Mutating a minibinder against a LysM domain-containing protein

The target is a LysM domain-containing protein from Nectriaceae, possibly a single domain of it.

Target sequence: MFSWVQLSLIGLALVSSAIAADECQPSTWRARVMETGGINCRFSTKTGSKIDSETCATIAKEYEITVDTFYELNPRLKGDCKNILPNIRYCVEGFPEPIRAYNGLCGPPHSNATCVGTDKQCCNKNTWMCGDTEDDCHVNCYEGNCY

Starting binder: QMTLFERVKKRFPNAVVYKEKGKYRFYLPLNDKSGIVFEFEFDDITDEELEEMKEEYEEILRERR

Predicted complex (target, then binder):
Amino acid sequence: MFSWVQLSLIGLALVSSAIAADECQPSTWRARVMETGGINCRFSTKTGSKIDSETCATIAKEYEITVDTFYELNPRLKGDCKNILPNIRYCVEGFPEPIRAYNGLCGPPHSNATCVGTDKQCCNKNTWMCGDTEDDCHVNCYEGNCY
Amino acid sequence: QMTLFERVKKRFPNAVVYKEKGKYRFYLPLNDKSGIVFEFEFDDITDEELEEMKEEYEEILRERR
């Protein structure tokens, strides 16, 4: 939910200085440290020392996301704000990172692990293994770098 | 005349370059559960930018030790 419109309006006033909507200007790339199957978090906020069962809804409202989105970005809450902790950072903008098949086992039998971002990028629907042959990437490609 | 893939692999032999949701990425493992993902929109990344990525990678390694 956005802010591109607001950033554009602010950006017009700050074009020469705010085009670094990231780290330092002018980076055409970004780096993230992430865990497989974790959250690629682009922005987080830190809870205060006083929290309660309404804290998650308060944070979600402040950052213009739904509570369900907040729980999706913070799986350790397990969909229940009773699990929120004080003085801890929680993600308010980002997206889930998929489980990746670094062991080469992909698809529904393997928690829907994706071959994308691993050594061999196509999940074969006959074997449920990642591969890079025409059979893997074209004929029997379930997902990944299919063609 | 080296491809993006070749230029990345020269500097990061363990990386895999791939495209996901319209963005180019490559992944470098830190341990058995995590790694560093570099992300950019276009394949015209310069060698100088790749050296910047290498410095960032090394800085991240230092911070996590």
């Amino acid at each position: 939910m956005f802010s591109w419109v607001q950033l554009s309006l602010i950006g017009l006033a700050l074009v020469s200085s705010a085009i670094a909507a990231d780290e330092c200007q002018p980076s055409t790339w970004r780096a993230r440290v992430m865990e497989t199957g974790g959250i690629n978090c682009r922005f987080s906020t830190k809870t205060g020392s006083k929290i309660d069962s309404e804290t998650c809804a308060t944070i979600a409202k402040e950052y213009e996301i739904t509570v369900d989105t907040f729980y999706e970005l913070n799986p350790r809450l397990k969909g229940d704000c009773k699990n929120i902790l004080p003085n801890i950072r929680y993600c308010v903008e980002g997206f889930p990172e998929p489980i990746r098949a670094y062991n080469g086992l992909c698809g529904p039998p393997h928690s829907n692990a994706t071959c994308v971002g691993t050594d061999k990028q196509c999940c074969n629907k006959n074997t449920w293994m990642c591969g890079d042959t025409e059979d893997d990437c074209h004929v029997n490609c379930y997902e990944g770098n299919c063609y | 005349q080296m491809t993006l893939f070749e230029r990345v692999k020269k500097r990061f032999p363990n990386a895999v370059v791939y495209k996901e949701k319209g963005k180019y990425r490559f992944y470098l493992p830190l341990n058995d559960k995590s790694g560093i993902v570099f992300e950019f929109e276009f394949d015209d990344i310069t060698d100088e930018e790749l050296e910047e990525m290498k410095e960032e990678y090394e800085e991240i390694l230092r911070e996590r030790r």

All structures here, and all verdicts on whether a mutation strengthens, weakens or preserves binding, are computed rather than measured.

Step 1 tries V37Q, which is predicted to be harmless but no help. In the binder's third strand, either side chain packs on target M34 while the backbone hydrogen-bonds to target R32. Binder R25 loses its salt bridge to target E97 at no evident cost. The starting design remains the parent, the best design so far.

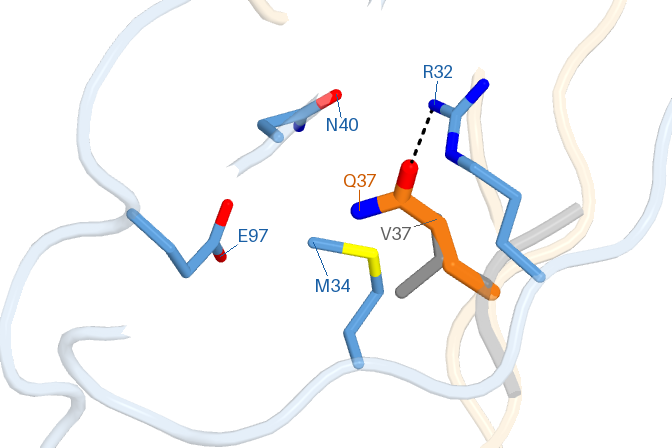
V37Q near target R32, M34, N40 and E97, with the old side chain gray, the new one orange and target residues blue. Here and below, any dashes link polar atoms that lie close in one sampled model; the text counts only contacts that most of the models share.

Step 2, S34Q+E56G, comes out behind in the prediction. In the parent, S34 in the third strand lies against target E35, and E56 in the second helix against target W29. The variant cannot be placed reliably. Glycine may both remove packing and loosen the helix, but its effect is not separated from that of S34Q.

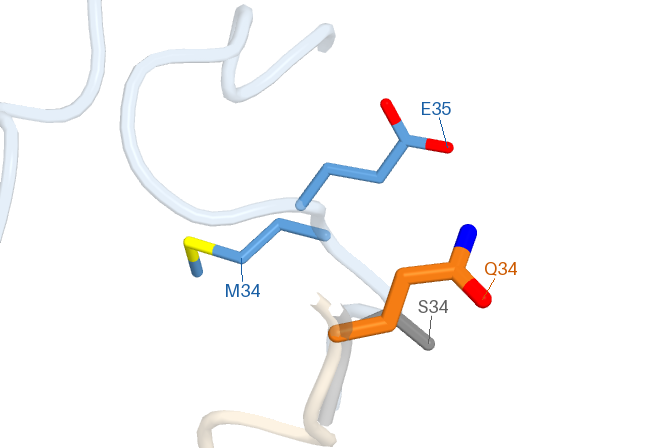
S34Q laid onto the parent's pose, beside target M34 and E35.

With F38Y+E52D in step 3, predicted affinity falls. The parent's F38, in the third strand, packs on target W29 and A31, and its helical E52 also meets W29. An added hydroxyl or a shorter acid could disturb this patch, though the variant's pose is too uncertain to tell.

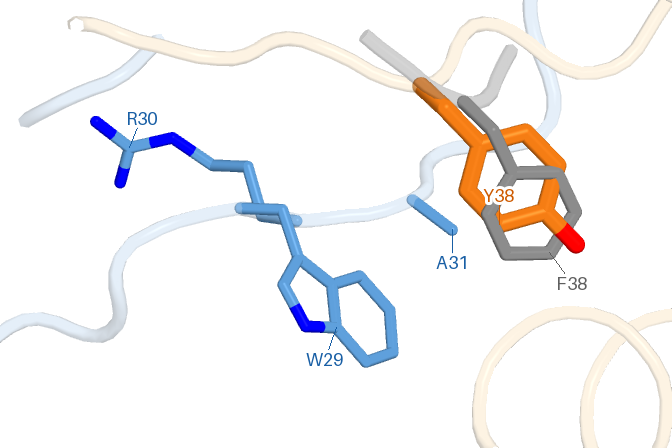
F38Y beside target W29, R30 and A31.

Step 4 makes E20K, which is predicted to be very harmful. Binder E20, in the first strand, forms a salt bridge with target R100 while lying near target E97. Lysine might seem to suit E97, yet no dependable pose emerges, suggesting that pairing with R100 matters more.

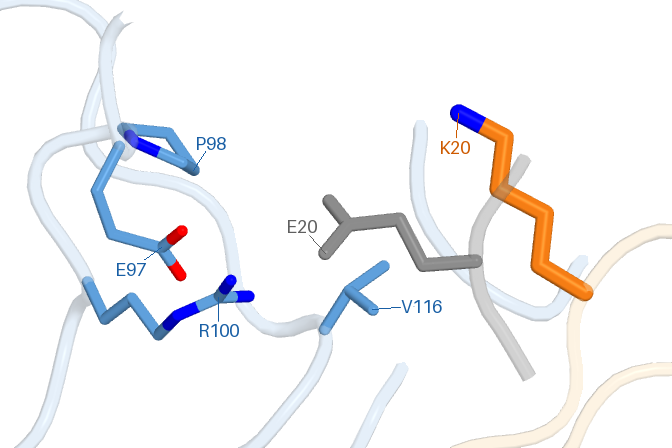
E20K laid onto the parent's pose, among target E97, P98, R100 and V116.

In step 5, R25V+F38P, the modelled interface deteriorates. Binder R25, in the second strand, rests on target F95 and pairs with E97, a salt bridge valine cannot make. Proline removes the ring that meets target W29 and probably distorts the third strand. Both explanations are inferences, since the variant has no clear placement.

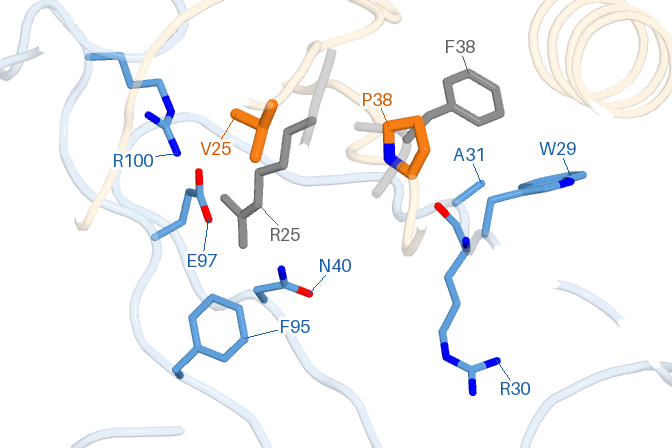
R25V+F38P laid onto the parent's pose, with target W29, A31, F95 and E97.

Step 6 makes Y18F, and predicted affinity rises. This first-strand ring keeps its packing on target V116 and G117 but leaves R100. Binder V16 moves from target T118 to Q121, binder Y27 reaches target G117, and binder E39 gains a salt bridge to target R42. Losing the hydroxyl may let the sheet settle more favorably. The Y18F variant becomes the parent.

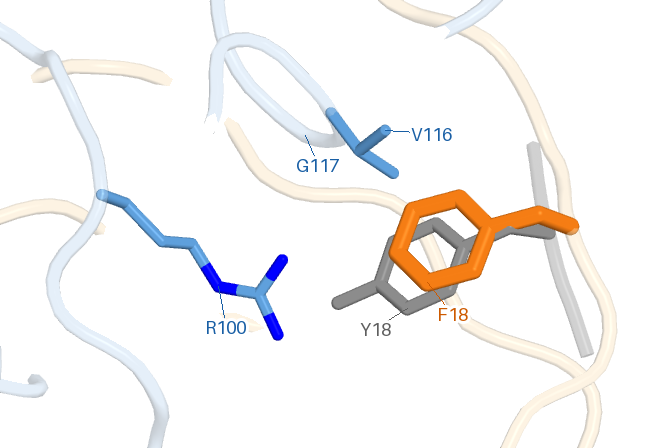
Y18F with the old binder laid onto the new pose, near target R100, V116 and G117.

Step 7, V16S+I45Y, comes out far behind in the prediction. Both binder positions are in loops: V16 packs on target Q121, while I45 only grazes target T28 and W29. With no trustworthy pose for the variant, lost packing cannot be told apart from trouble fitting the tyrosine.

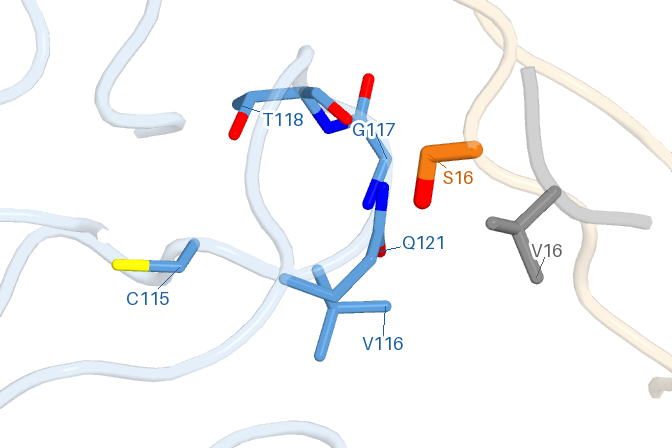
V16S laid onto the parent's pose, near target V116, G117, T118 and Q121.

For N31F+K33R in step 8, predicted affinity falls sharply. The parent's N31, in the second strand, hardly reaches target Y102, and its loop residue K33 shares a backbone hydrogen bond with target T36. Arginine could keep that bond, so the bulky phenylalanine is the likelier cause, although the new contacts are unresolved.

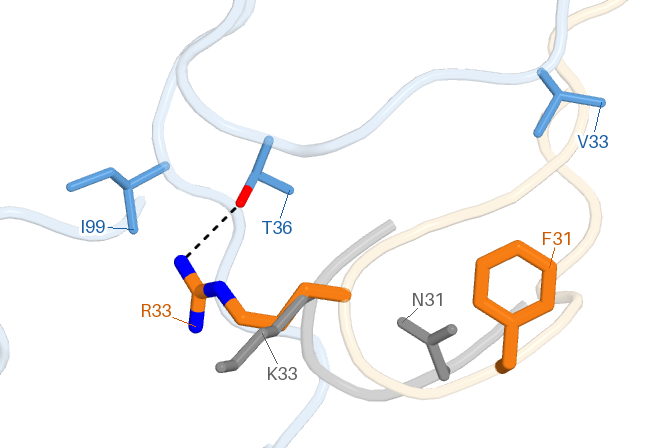
N31F+K33R with target V33, T36 and I99.

Step 9, R25A+D32I, is predicted to be strongly harmful. In the parent, R25 lies on target F95 and the loop residue D32 on target N103. The variant finds no convincing pose. Alanine probably cannot reach F95, and isoleucine may suit the polar loop poorly.

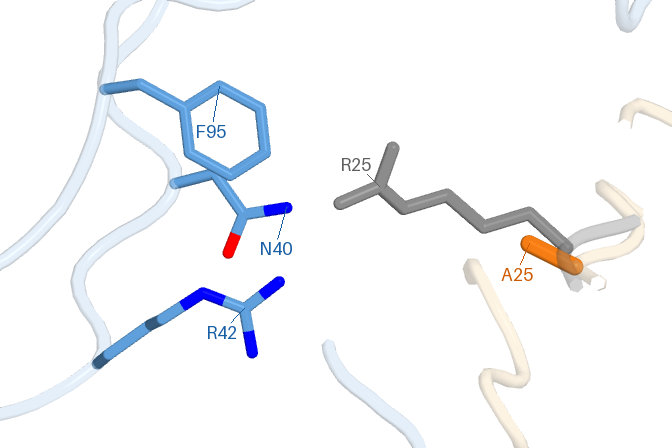
R25A laid onto the parent's pose, near target N40, R42 and F95.

Step 10 introduces K23L+E52R, and the modelled interface improves. Binder K23, in the second strand, holds a positive charge near target R42, whereas leucine packs against that arginine. Binder E52 hydrogen-bonds to and packs on target W29, which the new arginine only brushes. Binder E39 gains a hydrogen bond to target N40, and binder R64 meets target V33. Relief of repulsion is a plausible cause, but neither mutation is tested alone. Both enter the parent.

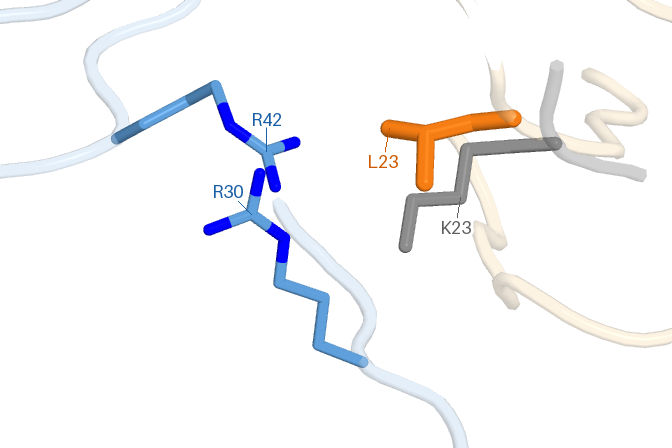
K23L beside target R30 and R42.

Step 11, V37L+E49A, comes out behind in the prediction. Leucine keeps the backbone bond to target R32 and the contact with M34, but loses valine's packing on R32. In the second helix, alanine still touches target W29 but gives up glutamate's hydrogen bond to T28. Binder N14 also loses its bonds to target D119 and Q121. New packing by binder V16 and F18 apparently does not compensate.

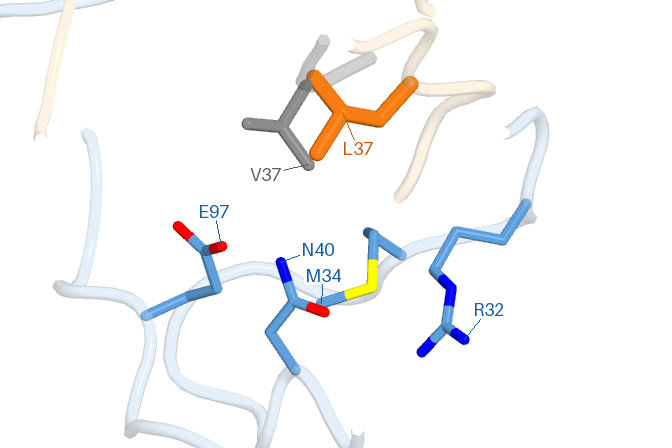
V37L near target R32, M34, N40 and E97.

With V16T in step 12, predicted affinity holds level. Threonine only skims target Q121, where valine packs, so that contact seems to contribute little. The parent keeps V16.

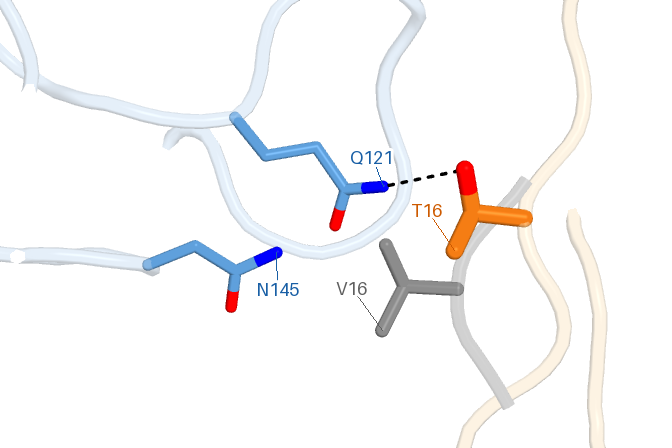
V16T beside target Q121 and N145.

Step 13 tries Y27I, which is predicted to be very helpful. The second-strand tyrosine hydrogen-bonds to target E97 and R100 and packs on both, as well as on G117. Isoleucine drops those bonds and packs on target R100, Y102 and G117. Binder F18 regains target G117 and binder L23 meets target F95, while binder N14 loses its hydrogen bonds and binder V37 its packing on target R32. A compact, branched side chain that favors strands may fit here better than a long polar ring. Y27I is carried forward.

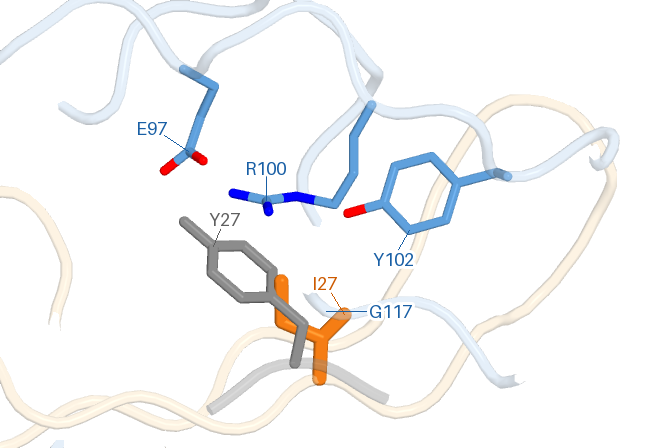
Y27I among target E97, R100, Y102 and G117.

Step 14, V16H, comes out even in the prediction. Histidine keeps the contact with target Q121, packs on D119 and hydrogen-bonds to its backbone, while binder L23 picks up target R42. The extra contacts bring no clear benefit, and the parent stands.

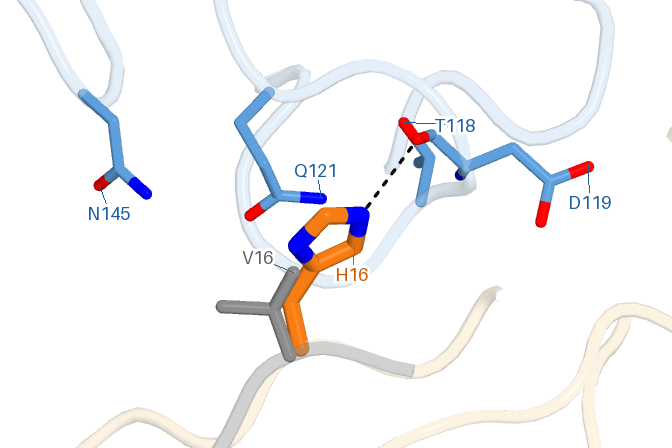
V16H near target T118, D119, Q121 and N145.

In step 15, I45F+E56F lowers predicted affinity. Binder position 45 stays at the fringe, near target T28. At position 56, phenylalanine packs on target A31 instead of W29, and binder L23 loses target F95. As with the earlier glycine, losing E56's contact with W29 may matter, but neither substitution is made alone.

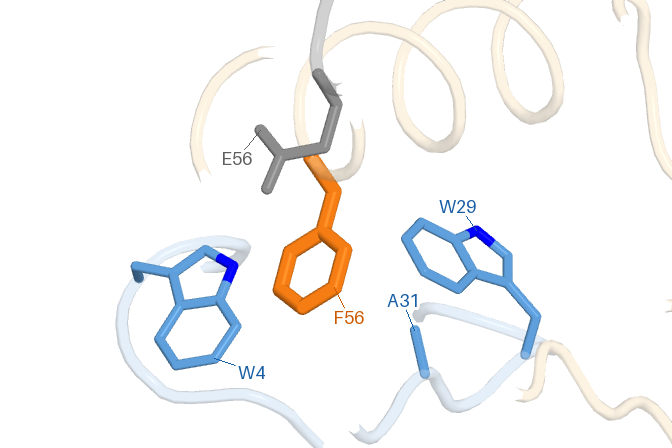
E56F with target W4, W29 and A31.

Step 16 makes R25W+F40L, and the modelled interface deteriorates badly. Tryptophan packs on target N40, R42 and F95 but lacks arginine's salt bridge to E97. In the third strand, leucine fails to maintain phenylalanine's contact with target W29. The binder shifts, its F18 and E20 move onto target F95, and E20 loses its salt bridge to target R100. Either mutation could drive the shift.

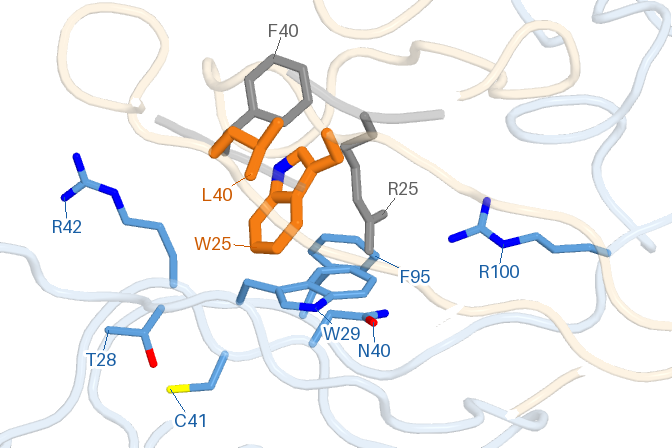
R25W+F40L with target W29, N40, R42, F95 and R100.

Step 17, K33R, is predicted to be neutral. Arginine preserves the backbone bond to target T36 and adds a salt bridge to E35 without evident gain, so the parent is unchanged. This points to N31F as the problem in step 8, albeit on a different parent.

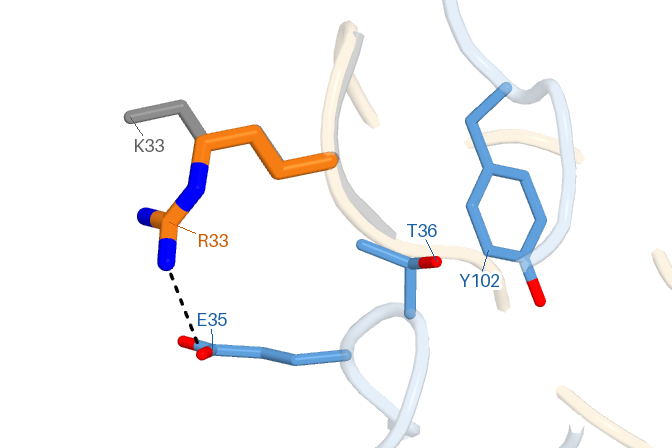
K33R near target E35, T36 and Y102.

The best design overall carries Y18F+K23L+Y27I+E52R. It comes out far ahead of the start in the prediction, with a confidently modelled interface.

Final binder: QMTLFERVKKRFPNAVVFKEKGLYRFILPLNDKSGIVFEFEFDDITDEELERMKEEYEEILRERR

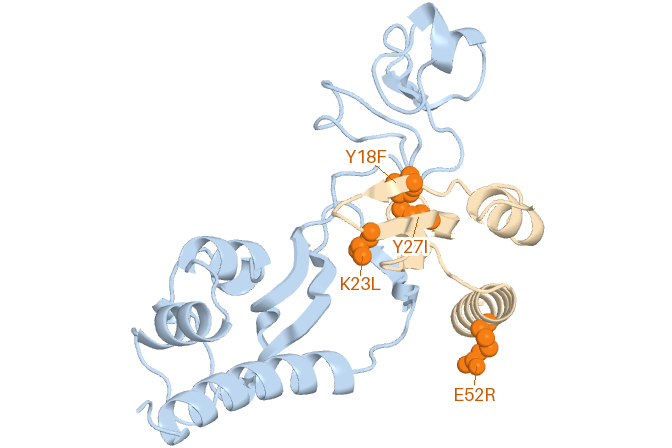
The whole final complex, with the target pale blue, the binder pale orange and side chains that differ from the start as orange spheres.

The predictions favor a binder whose K33, G35, V37 and E39 pair backbone to backbone with target T36, M34, R32 and R30. Beside this pairing, the binder's aromatic F38 and F40 and its helical E49, M53 and E56 gather around target W29. Every variant altering F38, F40, E49 or E56 falls behind, though always with a second mutation present.

On the binder's sheet, the predictions favor nonpolar side chains: phenylalanine at 18 against target V116 and G117, isoleucine at 27 against target R100, Y102 and G117, and leucine at 23 against target F95, the last tested only together with E52R. Charges appear worth keeping where they pair: binder E20 with target R100, binder R25 with target E97, and binder E39 with target R42.

Binder position 16 tolerates threonine or histidine, 33 arginine and 37 glutamine, all without predicted gain. The models argue against a positive charge at 20 and, less directly, against replacing R25, putting a bulky ring at 31, or placing proline in the pairing strand or glycine in the helix.